Replacements in a minibinder against Flavobacterium OmpH

A helical methionine of the target, ringed by binder side chains, marks this site on an OmpH family outer membrane protein from Flavobacterium. The 91-residue minibinder meets the site mainly through its C-terminal helix. All structures here are modelled, and every effect on binding is a prediction rather than a measurement.

Target sequence: MKKIIAALALSAALISCNQSGTSTALKTAYIDTSKLMEESTEAKDIEAKYKAKAEEMGAELKAEAAKFEAEAASFKKNAMANGQAWAQQKGAELQQREQQLQYAQQGMMQQLQGESGTEMDSLVKKYKKMFKDFGKEKGYDYLLGTGEAATVLYAKDSYDVTKDVIKLVNDKYKSEGKKEEKPAVKAEEKK

Starting binder: MRRVIGIESATADDGNERTLYEMEDDDGERFLLLVETEPDAPGVLLRISRGEPAPDFPDVDLDDFELLSFDEVVDYYFEVQRAEFAERLAQ

The two are predicted to dock like this:
Amino acid sequence: MKKIIAALALSAALISCNQSGTSTALKTAYIDTSKLMEESTEAKDIEAKYKAKAEEMGAELKAEAAKFEAEAASFKKNAMANGQAWAQQKGAELQQREQQLQYAQQGMMQQLQGESGTEMDSLVKKYKKMFKDFGKEKGYDYLLGTGEAATVLYAKDSYDVTKDVIKLVNDKYKSEGKKEEKPAVKAEEKK
Amino acid sequence: MRRVIGIESATADDGNERTLYEMEDDDGERFLLLVETEPDAPGVLLRISRGEPAPDFPDVDLDDFELLSFDEVVDYYFEVQRAEFAERLAQ
Repeated sequence: MKKIIAALALSAALISCNQSGTSTALKTAYIDTSKLMEESTEAKDIEAKYKAKAEEMGAELKAEAAKFEAEAASFKKNAMANGQAWAQQKGAELQQREQQLQYAQQGMMQQLQGESGTEMDSLVKKYKKMFKDFGKEKGYDYLLGTGEAATVLYAKDSYDVTKDVIKLVNDKYKSEGKKEEKPAVKAEEKK
Repeated sequence: MRRVIGIESATADDGNERTLYEMEDDDGERFLLLVETEPDAPGVLLRISRGEPAPDFPDVDLDDFELLSFDEVVDYYFEVQRAEFAERLAQ
């Protein structure tokens, strides 16, 4: 009798546990994507690569721009010294050279945008996949990007995973650089 | 380092696509970058306005802006690009 009563009491306790604890809150985090892009080593390396390419591509354009700026800066003084006919001819020449410099600069920027944009597009796709994997691994229901547009007006600091994600992408990039630097560079030079 | 603190995009009455970047330099001074893309024209135009409040946008008075020097175009373009891709990551 006493042992049977104890078994029934344990059964009732198990039934009571099954009826509780069904509430689940959404697990949400946010990423400051502006800060991520500022602190991404891979993004910085892409930027540095294309800045160096722009300097190489634009060396002649830069020299012509400096010559134009010097002539334009002294135009008023030289117009007063050389008279109206000279000023009209030289002013028209400077306007035409300014347009030519602007067009040449636009063409170079188009090429740089196309090439650097392609690499940055690949980086954006890579990071979106890494965000998805990070969210799954950590059990988040939602990850929110905050960028410059304030989609999230307030969140607790515990929901901010920006530093964790920056570390994740930078550690991954450092690991990839070691592998690619050793075999890819030497293989390219041999061929 | 300079940073982007505001972005506004629109199509102007002349059909040009314009993006206005509010920038802040290392000294805390604010300036504006105007990025313009013409229909049917290659490339982008970058202009700067220093020390002034934001003009009427997108139909700005281009006389309030200067064309960037070559070195400035290179520097500011990559700052603009970084801000653009940060927004795409957030979408």

That methionine is target M37. Each variant is compared with the parent, the best design so far, which at first is the starting binder.

Variant 1. After F to Y at position 70, the binder is predicted to bind as before. Either ring at this helix position lies against target G58, L61, K62 and M108. The hydroxyl adds a hydrogen bond to the backbone of target A54, perhaps only repaying the cost of leaving water. F70 stays.

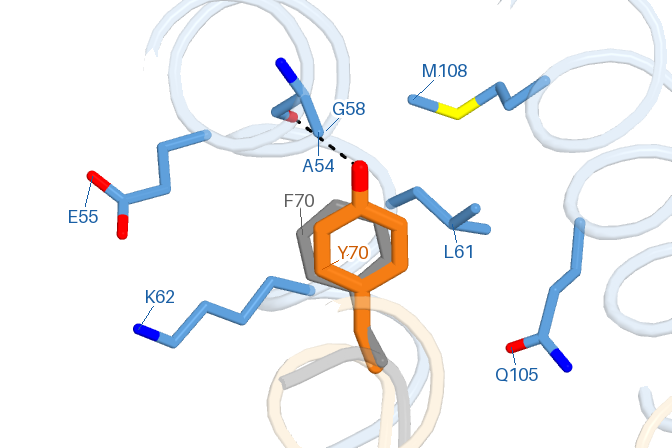
F to Y at position 70, old side chain gray and new orange, with target residues including A54, L61, K62 and M108 in blue. In every panel, a dashed line is a polar contact in that particular model; the text counts only contacts that most of the models share.

Variant 2. Predicted binding after Q to Y at position 81: unchanged. This helix residue hydrogen-bonds to target S116 in the parent. Tyrosine bonds to the S116 backbone and rests against target S116 and M120, apparently an even trade, and is not kept.

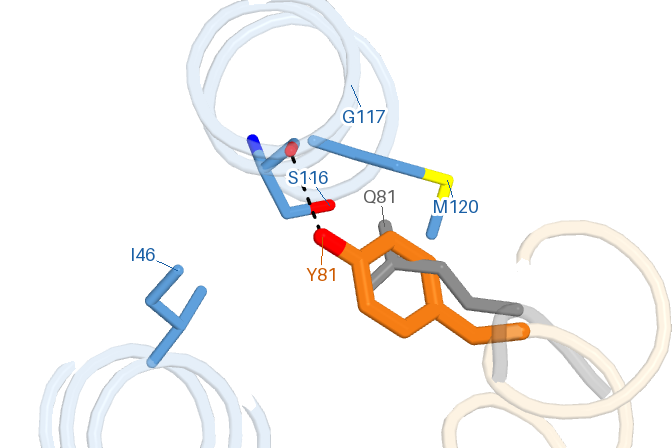
Q to Y at position 81, with target I46, S116, G117 and M120.

Variant 3. What I to L at position 5 does is leave predicted binding as it was. Isoleucine, on the first strand, only grazes target E148, and leucine has no lasting contact, so there seems little to lose. The parent stands.

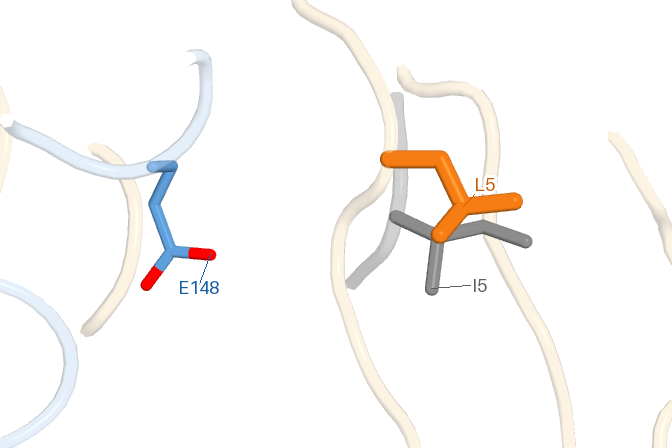
I to L at position 5, with target E148.

Variant 4. After E to S at position 84, the binder is expected to hold about as well. Neither residue engages the target from this spot on the helix, which may be why the charge is dispensable. E84 remains.

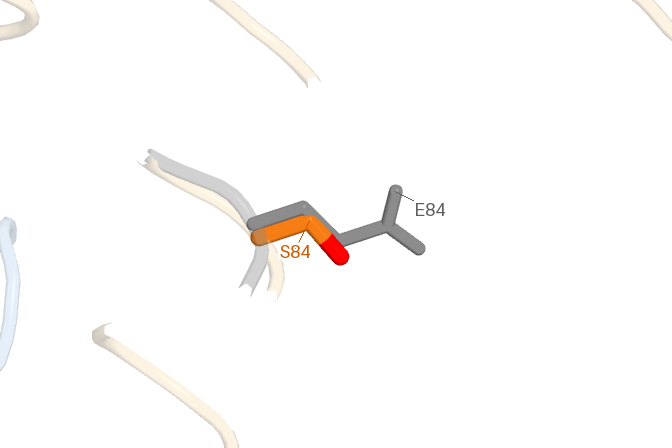
E to S at position 84, with no target residue near enough to draw.

Variant 5. Computed binding after A to S at position 90: much the same. Both small side chains sit against target G145 at the end of the binder helix, and the hydroxyl finds no target partner. A90 stays.

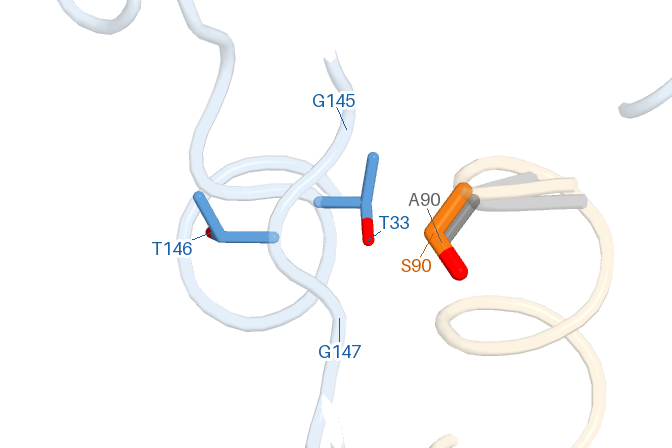
A to S at position 90, with target T33, G145, T146 and G147.

Variant 6. Replacing L with I at position 46 basically leaves modelled binding alone. Neither isomer reaches the target from the fourth strand. Binder Y77 picks up target L112 without evident benefit, and the parent is retained.

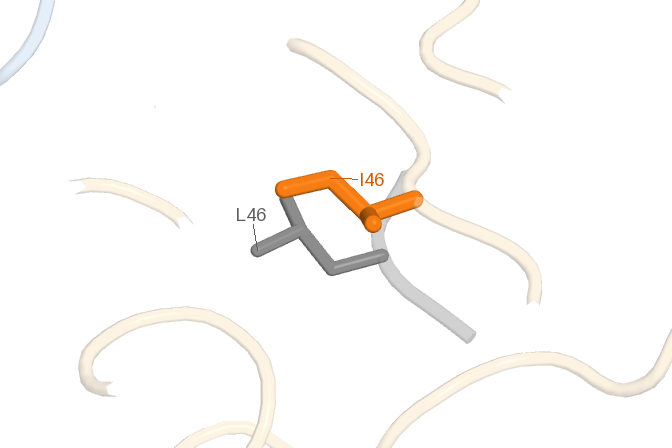
L to I at position 46, with no target residue in drawing range.

Variant 7. After I to A at position 7, predicted binding holds level. The shortened first-strand side chain leaves target E148. Binder L68 and F70 gain backbone hydrogen bonds to target Q105, and F70 trades target K62 for A54. These shifts seem minor or offsetting, and I7 stays.

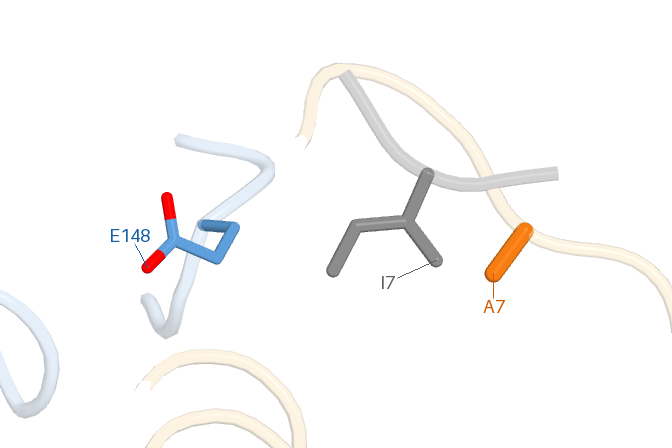
I to A at position 7, with target E148.

Variant 8. Modelled binding after G to D at position 6: unchanged. Glycine on the first strand has no lasting contact, and aspartate merely brushes target E148, perhaps too lightly for their like charges to matter. The replacement is dropped.

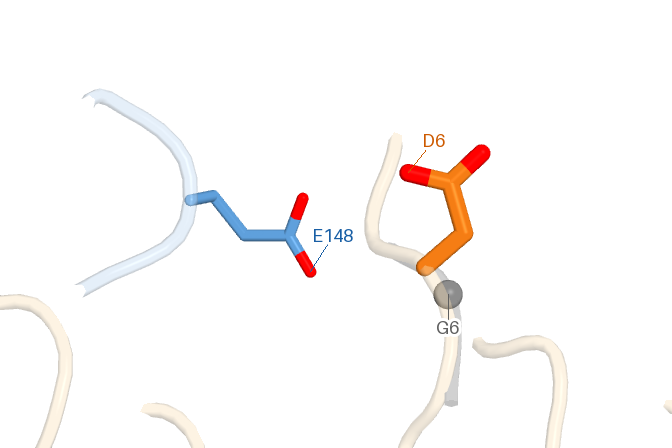
G to D at position 6, with target E148.

Variant 9. What G to Y at position 43 does is leave expected affinity about where it was. The loop glycine skims target Q106 and Q110, whereas tyrosine lies against Y103 and Q106. Binder I7 and F70 lose touch with target E148 and K62 respectively, possibly cancelling any gain. G43 remains.

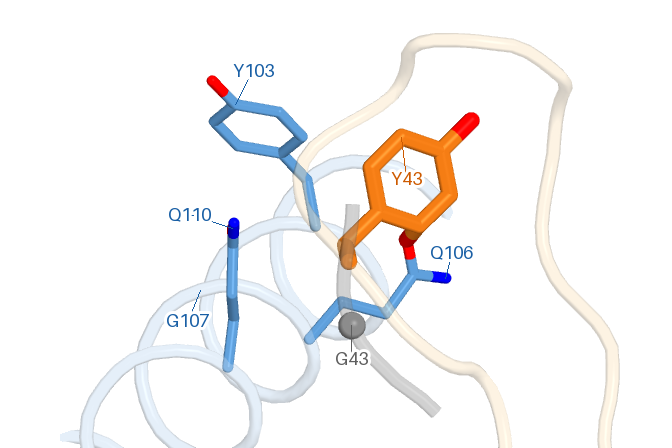
G to Y at position 43, with target Y103, Q106, G107 and Q110.

Variant 10. After L to Y at position 68, the binder is predicted to bind far more loosely. Leucine, in the loop before the helix, only grazes target Q105. The variant cannot be placed reliably on the target, so contacts do not explain the loss. The larger ring may crowd the interface or distort the loop. L68 is kept.

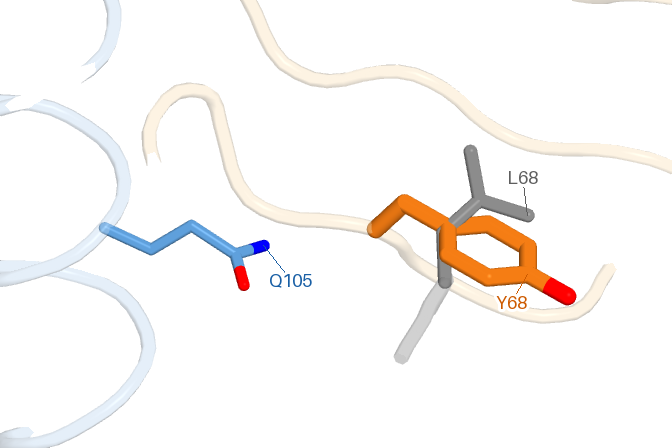
L to Y at position 68, laid onto the parent's pose, with target Q105.

Variant 11. Expected binding after R to K at position 3: about the same. This first-strand replacement preserves the positive charge, and neither side chain holds on to the target. The starting binder is still the parent.

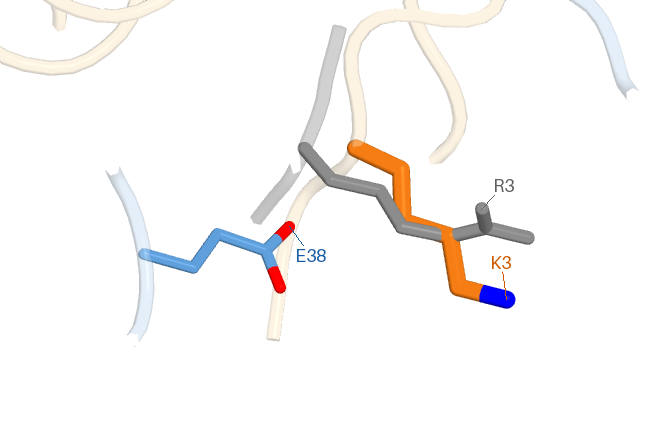
R to K at position 3, with target E38.

Variant 12. What V to S at position 73 does is boost predicted binding by a wide margin. Valine, early in the helix, presses against target Q105 and M109, while serine touches only M109. Binder V44 gains a backbone-to-backbone hydrogen bond with target Q106, binder L68 gains a backbone bond to target Q105, and binder F70 trades target K62 for A54. The contact between binder I7 and target E148 lapses.

A smaller, polar side chain plausibly gives Q105 room and lets the binder's loops settle against the target helix. Variant 7 shows the L68 bond and F70 shift without benefit, so those alone seem insufficient. This variant becomes the parent.

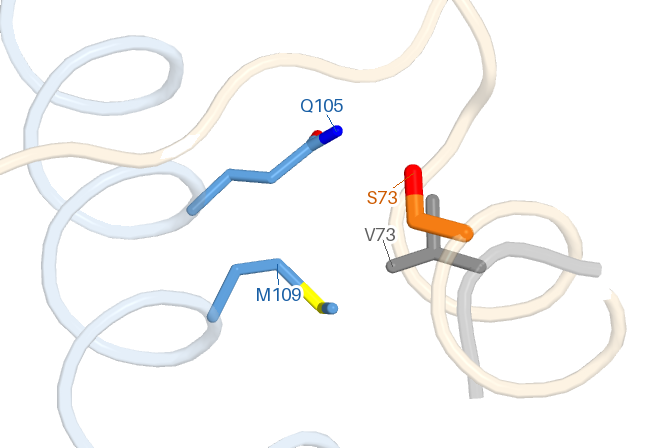
V to S at position 73, with target Q105 and M109.

Variant 13. After I to A at position 7, now alongside S73, the binder is expected to bind as before. I7 has no lasting target contact in this parent, and alanine makes none either. The replacement is not carried forward.

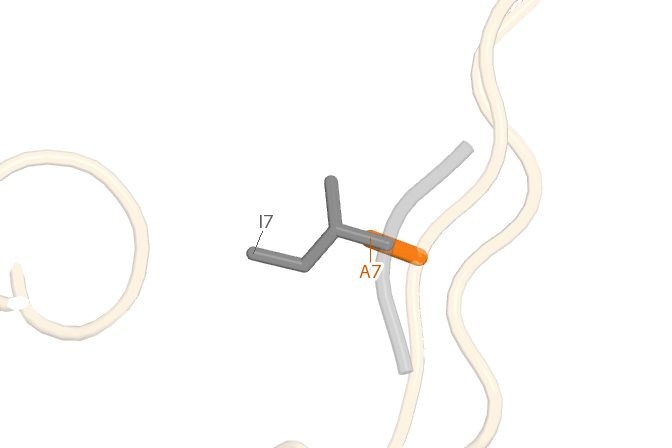
I to A at position 7, with no target residue close enough to show.

Variant 14. Predicted binding after F to L at position 70: unchanged. Leucine keeps target G58, Q105 and M108, along with the backbone bond to Q105. It gives up A54, L61, M109 and L112 and picks up K62. With variant 1, this suggests that a sizeable, mostly nonpolar side chain suffices here. F70 stays.

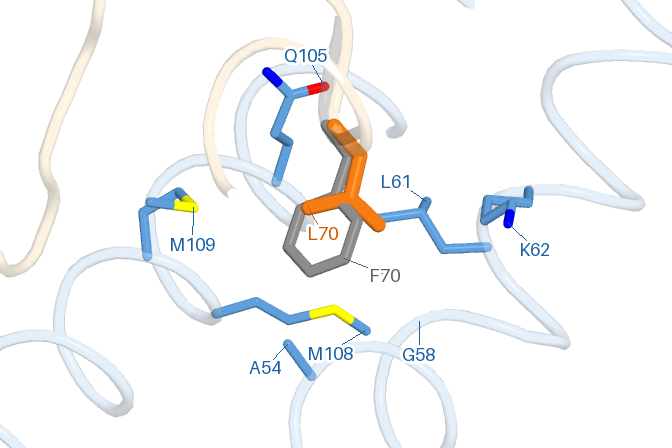
F to L at position 70, with target residues including G58, L61, K62, Q105 and M108.

Variant 15. Replacing V with P at position 44 boosts modelled binding. Both loop residues lie against target M109 and Q110. Proline has no amide hydrogen, and this position's backbone bond with target Q106 disappears. However, binder G43 switches its own backbone bond from target Q110 to Q106, and binder P42 settles against target Y103 and Q106. Proline may stiffen the loop in a shape that fits this helix. The variant, carrying S73 and P44, becomes the parent.

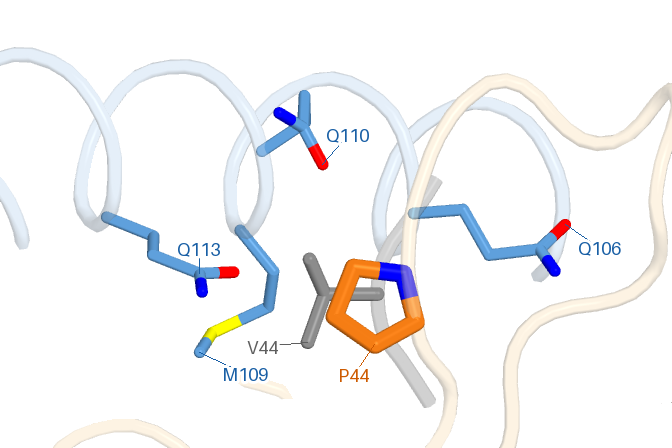
V to P at position 44, with target Q106, M109, Q110 and Q113.

Variant 16. After Y to E at position 77, computed binding is much as before. Both helix residues touch target M109 and Q113, and the hydrogen bond moves from target S116 to Q113. Binder E87 loses its bond to the backbone of target A149. Glutamate appears to do most of the ring's work, but Y77 remains.

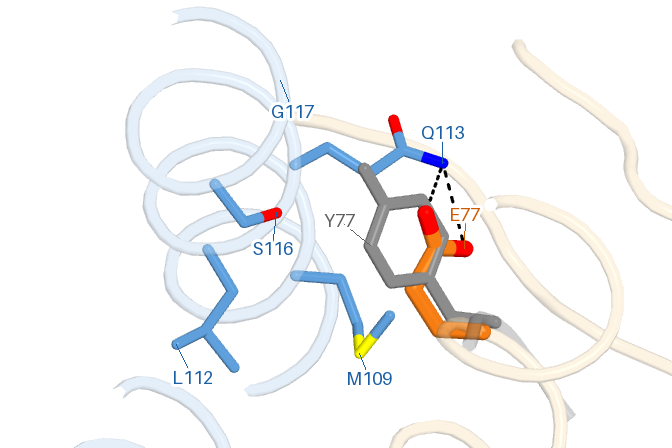
Y to E at position 77, with target M109, L112, Q113 and S116.

Variant 17. Modelled binding after R to L at position 88: unchanged. Late in the helix, leucine keeps the backbone hydrogen bond to target K128 but forfeits the salt bridge with target D121. Binder M1 also leaves target E38. The bridge may be worth little because water competes for both charges. The parent stands.

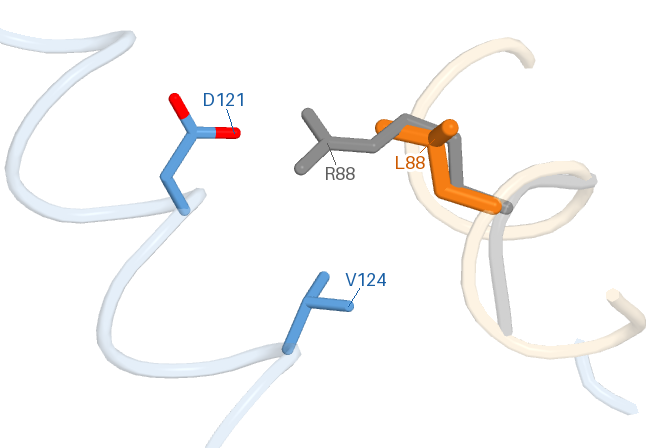
R to L at position 88, with target D121 and V124.

The best design overall is variant 15, combining V to S at position 73 with V to P at position 44. It is predicted to bind far better than the starting binder, and its interface is modelled with confidence.

Final binder: MRRVIGIESATADDGNERTLYEMEDDDGERFLLLVETEPDAPGPLLRISRGEPAPDFPDVDLDDFELLSFDESVDYYFEVQRAEFAERLAQ

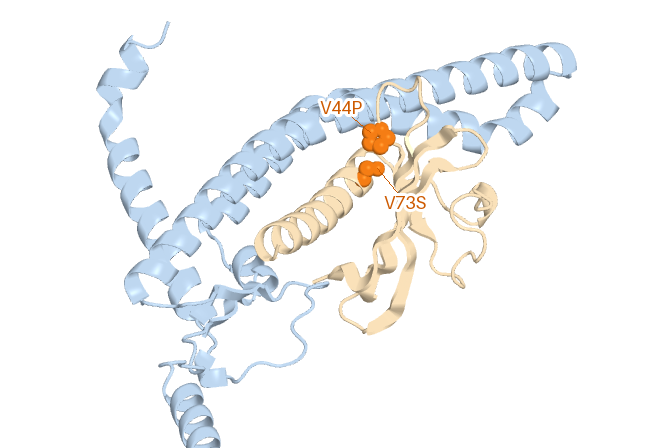
The final complex, target pale blue and binder pale orange, with the replaced side chains P44 and S73 as orange spheres.

The predictions favor a helix with nonpolar side chains along its binding face. Binder F70 lies against target L61, M108 and M109, binder V74 and F78 against target L112, binder F85 against target M120 and V124, and binder L89 against target M37, Y127 and F131. Binder D71 and R82 add salt bridges to target K62 and E47. Among these positions only 70 is varied, accepting Y or L, so the importance of the rest is inferred from contacts.

The decisive replacements cluster opposite the glutamine-rich target helix from Q102 to Q110. Here the predictions favor a small polar serine at binder position 73 and a rigid proline at 44, with nearby binder backbone hydrogen-bonding to target Q105 and Q106. They argue against valine at 73 and tyrosine at 68. The replacements tried on the first strand, and extra rings at 43 or 81, bring no predicted gain.